The starting design was an 84-residue minibinder whose two helices lay along a helical stretch of its target, a myosin tail domain-containing protein from Tetraodon nigroviridis.

Starting design: GGMARRYLRRFRRAVARILRVIARIAELIDQVSDNLDTGDVSEDLVAENIAKYNEILALDAEPDSLVAAAEASFDRDMEEIESS

Target: ELAASERVKRQAQQERDELQDEINSSAAKNTQIAEEKRRLEARIAQLEEELEEEQCNTELINDRLKKSMLQADQMNLELTAERSSSQRGEGLRAQLERQNKDLRQKLNELEMAVKSKYKANIAALEAKIAQLEEQVDLEMM

Binder residues Leu8, Phe11 and Val15 covered the target's hydrophobic strip of Leu125, Ile129 and Leu132. Midway along, binder Asp60 met target Lys117 and Tyr118, while binder Tyr53 rested on target Leu103, Lys106, Leu107 and Leu110. Throughout, residues numbered above 84 are the target's, and the rest are the binder's.

All structures and binding outcomes here were computed, with no experiments behind them.

## Mutant 1: F11K+I25R

F11K+I25R was a poorer predicted binder than the start. Phe11 had touched Leu125, Lys128, Ile129 and Leu132, whereas lysine kept only Ile129. Arg25 traded Tyr118 for Val114. Placing charges against largely hydrophobic surfaces may have been costly.

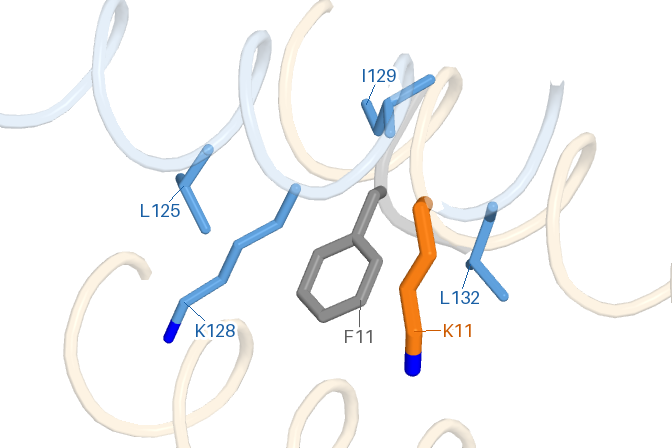
F11K, with the old side chain in gray, the new in orange, and target Leu125, Lys128, Ile129 and Leu132 in blue. Here and below, any dashes link polar atoms that lie close in one sampled model; a bond that most other predictions lack is treated as absent in the text.

## Mutant 2: F11L+L36I

Predicted affinity held steady with F11L+L36I. Ile36 preserved the contacts with Asn100 and Arg104. Leu11, like lysine before it, kept only Ile129, so losing the ring's contacts probably did not explain the previous drop by itself.

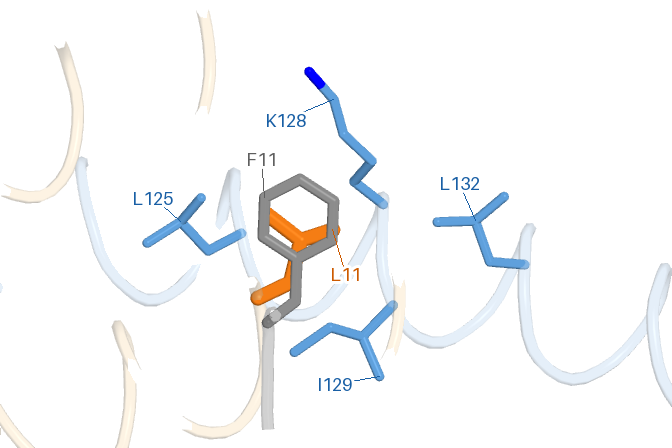
F11L beside target Leu125, Lys128, Ile129 and Leu132.

## Mutant 3: A26G+F74Y

A26G+F74Y was a better predicted binder and became the working design. Phe74 had only grazed Lys128 and Leu132; tyrosine, with its added hydroxyl, settled against both and hydrogen-bonded to Gln131. The backbone of Gly2, Met3 and Ala4 also gained hydrogen bonds to Glu139. Position 26 had no lasting target contact either way, though an indirect contribution remains possible.

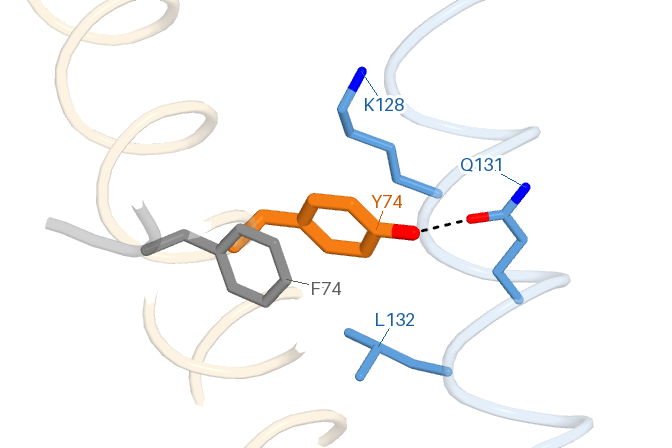
F74Y with target Lys128, Gln131 and Leu132.

## Mutant 4: Y7R+I29F

The predicted effect of Y7R+I29F was neutral. Position 7 skimmed Leu132 before and after. Phe29 added Leu110 and Val114 to isoleucine's partners, Leu107 and Glu111, but the wider coverage brought no net benefit.

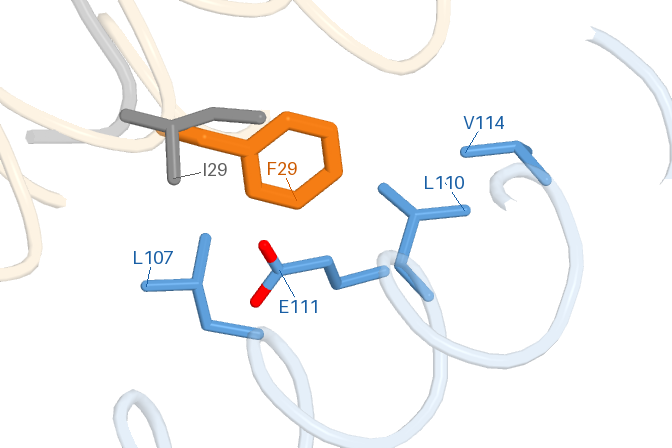
I29F among target Leu107, Leu110, Glu111 and Val114.

## Mutant 5: I25F+D60M

Predicted affinity fell with I25F+D60M. Methionine touched Val114 but gave up Asp60's salt bridge to Lys117 and hydrogen bond to Tyr118. Phe25 left Tyr118 for Leu107, Leu110, Glu111 and Val114, and the binder shifted on the target. The new packing apparently could not replace the old interactions.

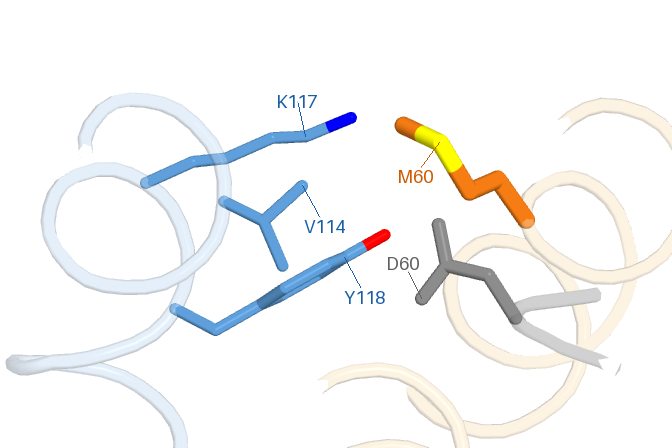
D60M near target Val114, Lys117 and Tyr118.

## Mutant 6: F11L+R12M

F11L+R12M had a negative predicted effect. Leu11 lost Leu125 and Leu132, while Met12 exchanged arginine's salt bridge to Glu133 for contact with Ile129. F11L had been tolerated earlier, so the cost may lie in R12M, the combination or the changed background.

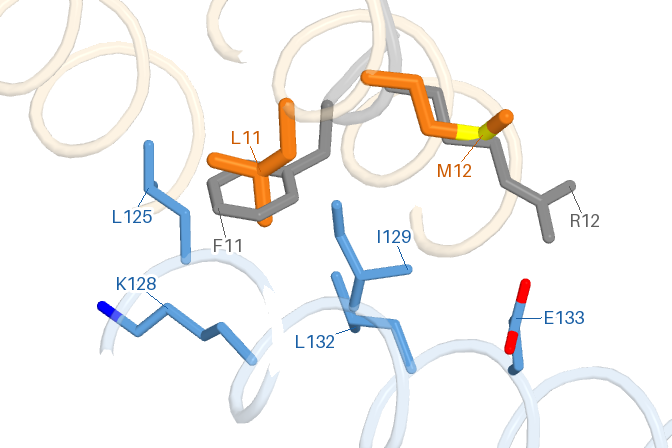
F11L+R12M facing target Leu125, Lys128, Ile129, Leu132 and Glu133.

## Mutant 7: D60N+Y74H

D60N+Y74H was a far poorer predicted binder. Asparagine resembles aspartate but lacks its charge: the Lys117 salt bridge and Tyr118 hydrogen bond gave way to a backbone hydrogen bond with Lys117 and contact with Val114. His74 merely brushed Leu132, losing Lys128 and Gln131. Two separate patches thus lost polar interactions together.

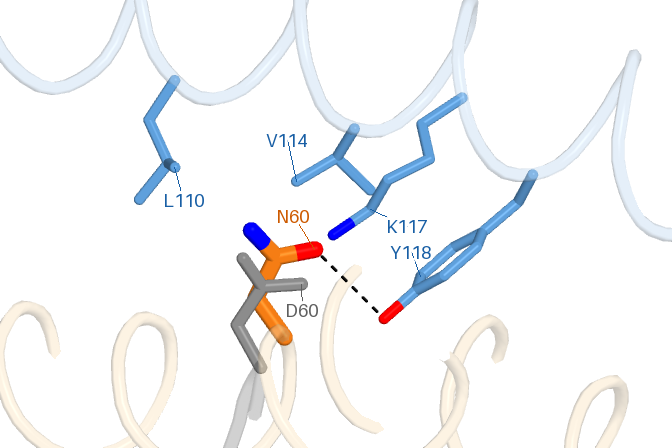
D60N with target Leu110, Val114, Lys117 and Tyr118.

## Mutant 8: G2P+R5A

G2P+R5A left predicted affinity essentially unchanged. Proline, which has no backbone NH, lost Gly2's hydrogen bond to Glu139, and Ala5 scarcely reached Val136, where arginine had rested. Neither contact seemed essential.

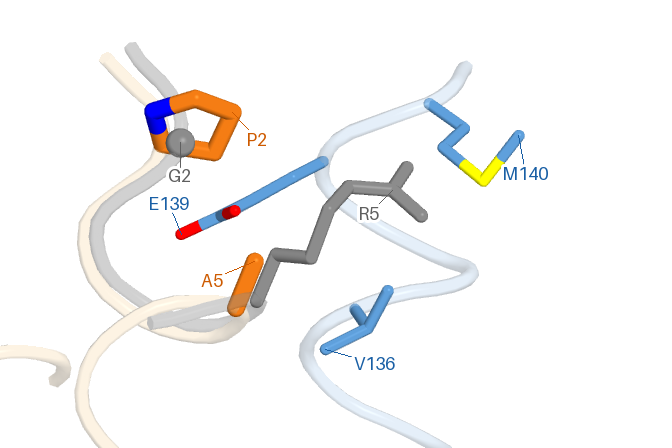
G2P+R5A beside target Val136, Glu139 and Met140.

## Mutant 9: L36W+M78H

Predicted affinity fell sharply with L36W+M78H. Tryptophan retained Asn100 and Arg104 but lost Leu103, and His78 let go of Gln135. At the binder's N-terminus, Gly2 and Met3 lost their bonds to Glu139. Rigid rings may have fitted less well than the aliphatic chains they replaced.

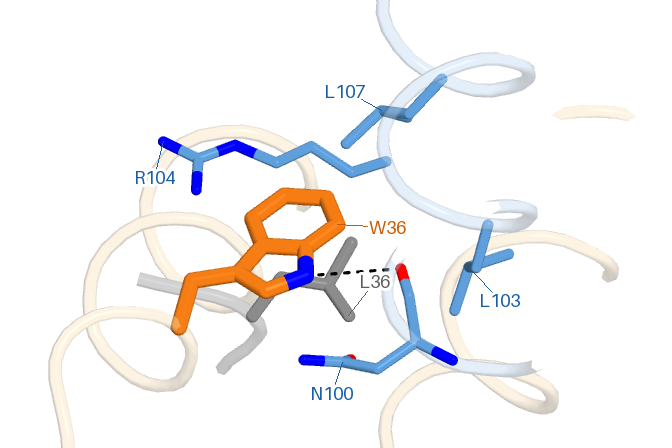
L36W among target Asn100, Leu103, Arg104 and Leu107.

## Mutant 10: I50Q+V67T

I50Q+V67T was a comparable predicted binder to the working design. Position 50 hardly met Leu103 with either side chain, while threonine loosened Val67's contact with Asn121. Both sites appeared peripheral enough to accept polar groups.

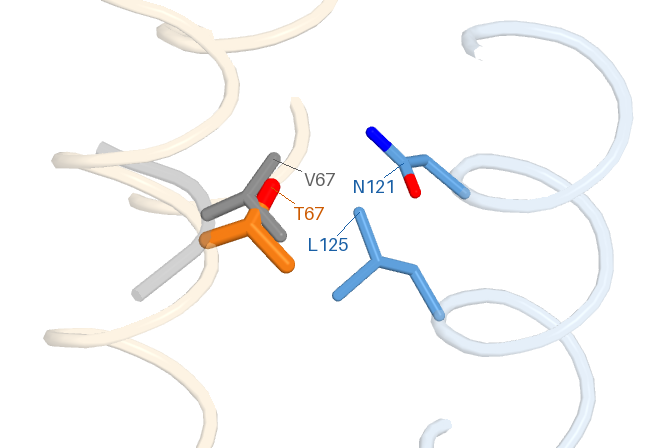
V67T near target Asn121 and Leu125.

## Mutant 11: D60I+M78N

For D60I+M78N, the predicted effect was negative. Ile60 lay against Leu110 and Val114 and made a backbone hydrogen bond with Tyr118, but could not pair with Lys117's charge. The shorter Asn78 lost Gln135. Either loss could have contributed.

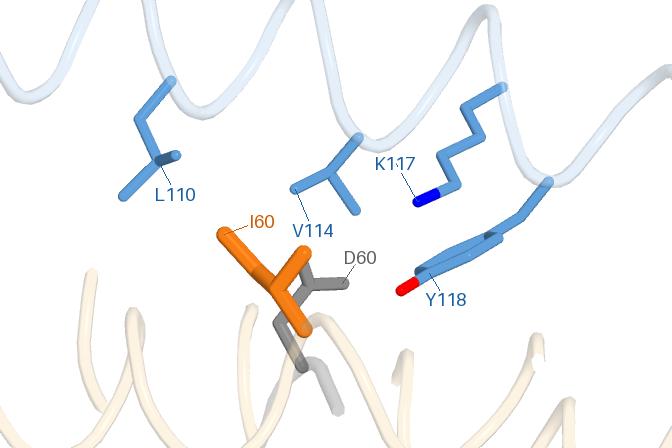
D60I beside target Leu110, Val114, Lys117 and Tyr118.

## Mutant 12: S33E+Y74K

S33E+Y74K gave a poorer predicted binder. Ser33 had hydrogen-bonded to Arg104; glutamate instead touched Leu107 and sat near the negative Glu111. Lys74 surrendered tyrosine's contacts and approached the positive Lys128. Repulsion between like charges was plausible at both sites.

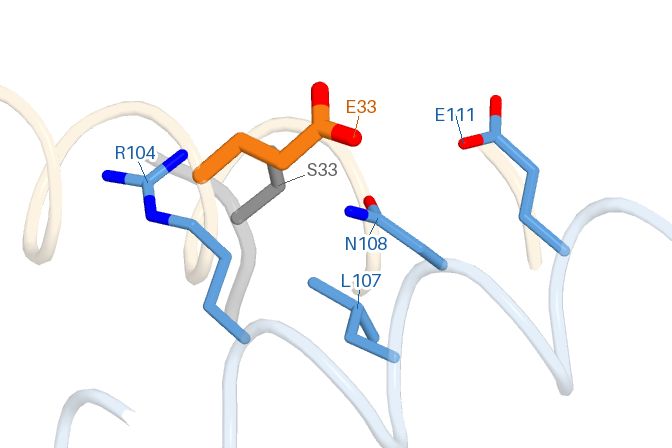
S33E with target Arg104, Leu107, Asn108 and Glu111.

## Mutant 13: Y53R+I81A

Y53R+I81A had a strongly negative predicted effect. Tyr53 had spanned Leu103, Lys106, Leu107 and Leu110, but arginine held only Leu103. A flexible, charged chain probably suits this leucine-rich surface less than a ring does, although Ala81 also lost isoleucine's contact with Gln135.

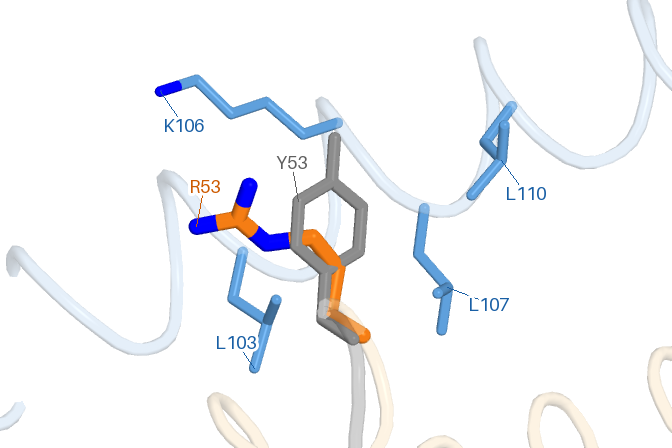
Y53R facing target Leu103, Lys106, Leu107 and Leu110.

## Mutant 14: D37Q+P63G

Predicted affinity rose with D37Q+P63G, and both mutations joined the working design. Asp37's salt bridge to Arg104 and Pro63's contact with Tyr118 disappeared, and neither replacement engaged the target consistently. Arg104 gained a backbone hydrogen bond with Leu36 but lost its bonds to Ser33. These contacts do not explain the gain; removing a proline from the second helix may have eased strain.

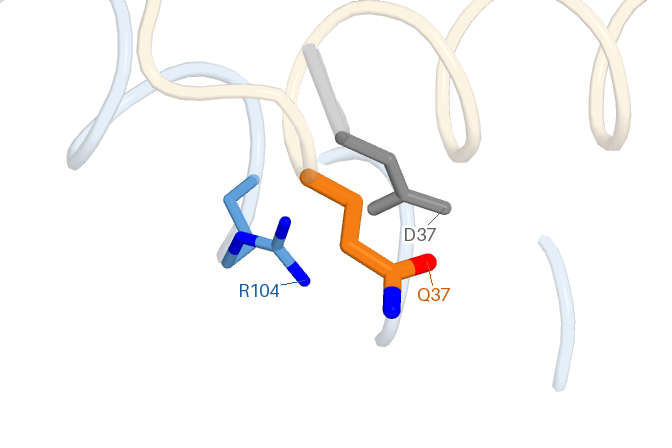
D37Q beside target Arg104.

## Mutant 15: Q37D+V67I

Against the new working design, Q37D+V67I had a neutral predicted effect. Asp37 restored the Arg104 salt bridge, and the larger Ile67 reached Tyr118 as well as Asn121, without evident benefit.

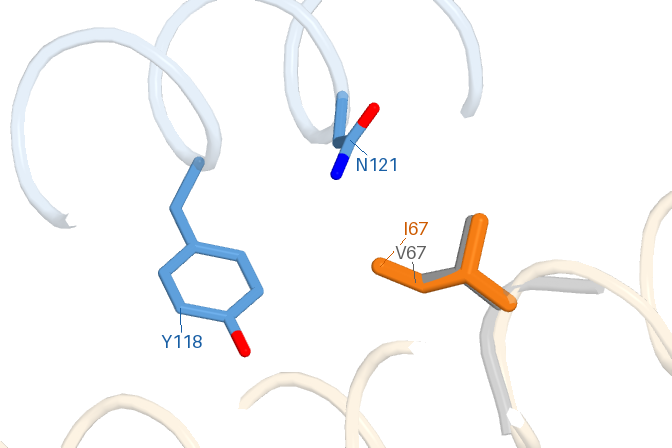
V67I with target Tyr118 and Asn121.

## Mutant 16: R12L+Q37D

R12L+Q37D was neither a better nor a poorer predicted binder. Leu12 lay against Ile129 in place of arginine's salt bridge to Glu133, while Asp37 again paired with Arg104. The Glu133 bridge looked dispensable in this combination.

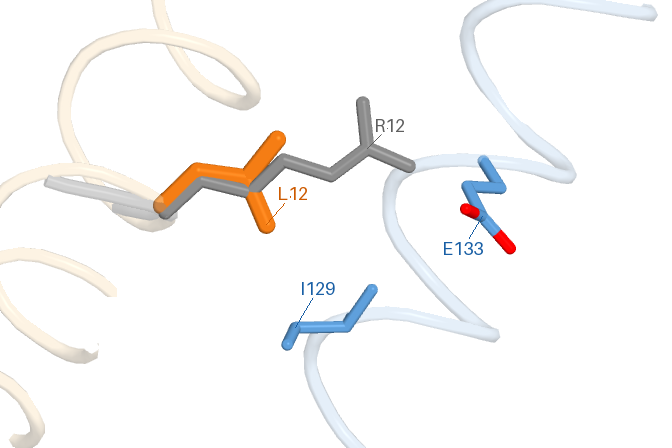
R12L near target Ile129 and Glu133.

## Mutant 17: Q37D+T38S

With Q37D+T38S, predicted affinity stayed level. Neither threonine nor serine at 38 held on to the target, making this the cleanest look at the restored Arg104 salt bridge. Its apparent unimportance suggests, without proving, that P63G drove the earlier gain.

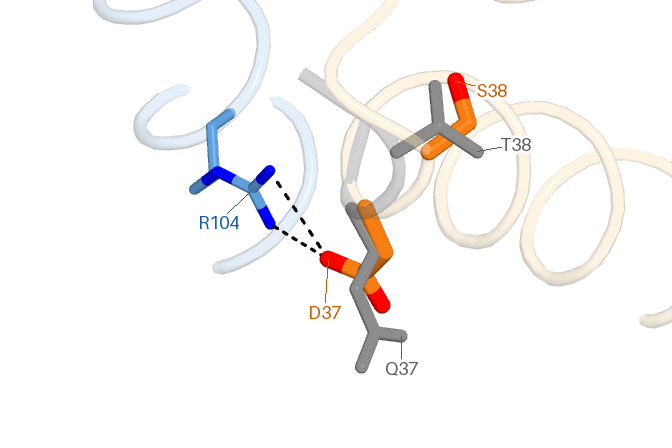
Q37D+T38S beside target Arg104.

## Mutant 18: A4I+Y74R

Predicted affinity dropped with A4I+Y74R. Small Ala4 had nestled against Gln135, Val136 and Glu139, whereas isoleucine kept only Val136. Arg74 lost Gln131 and Leu132 and put its charge beside Lys128. Extra bulk at one site and repulsion at the other are both possible causes.

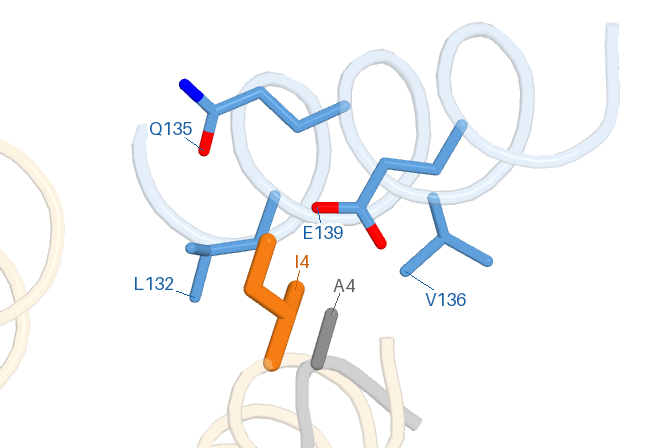
A4I among target Leu132, Gln135, Val136 and Glu139.

## Mutant 19: D60W+E71W

D60W+E71W was a poorer predicted binder. Trp60 spread over Leu110, Ala113, Val114, Lys117 and Tyr118, and Trp71 added Ala124 and Leu125 to glutamate's contact with Lys128. Yet position 60 lost its salt bridge, as in every replacement there, suggesting that charge mattered more than coverage.

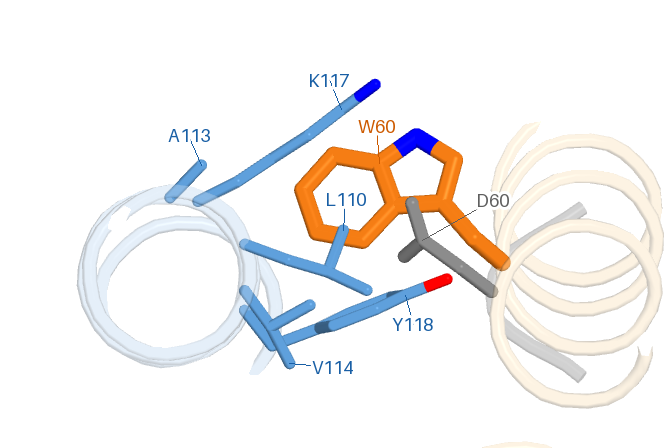
D60W with target Leu110, Ala113, Val114, Lys117 and Tyr118.

## The final design

The best design was mutant 14, carrying A26G+D37Q+P63G+F74Y. It was a far better predicted binder than the start, with a confidently modelled interface.

Final design: GGMARRYLRRFRRAVARILRVIARIGELIDQVSDNLQTGDVSEDLVAENIAKYNEILALDAEGDSLVAAAEASYDRDMEEIESS

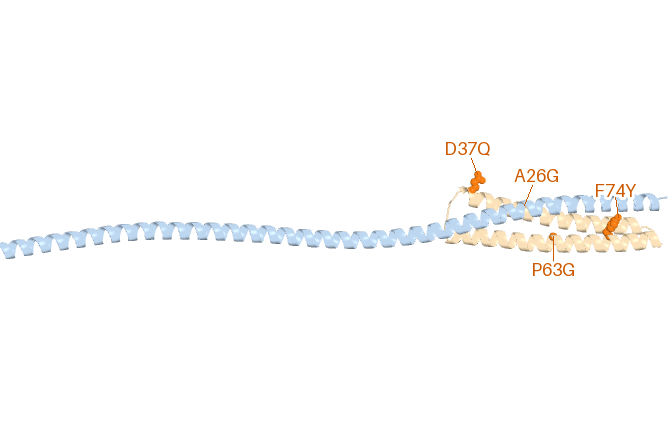
The final complex, with the target pale blue, the binder pale orange and side chains that differ from the start as orange spheres.

## What this target wants

The predictions favor a long hydrophobic face: Leu8, Phe11 and Val15 against the target's Leu125 to Val136, Ile22 and Ile25 at Tyr118, and Ile29, Val32 and Leu36 toward Leu107 and Leu103. Along it, they favor an aromatic ring at 53 on the leucine patch, aspartate at 60 for Lys117 and Tyr118, and tyrosine at 74 for Lys128, Gln131 and Leu132. Around Gln135, they lean toward a small residue at 4 and hydrophobic chains at 78 and 81. Because mutations came in pairs, these preferences are inferences.

The predictions argue against positive charge at 53 or 74, and perhaps at 11 or 25, as well as glutamate at 33, tryptophan at 36 and probably proline at 63. Salt bridges from positions 12 and 37 appear negotiable, but every mutant that replaced Asp60 had lower predicted affinity, however much packing it added.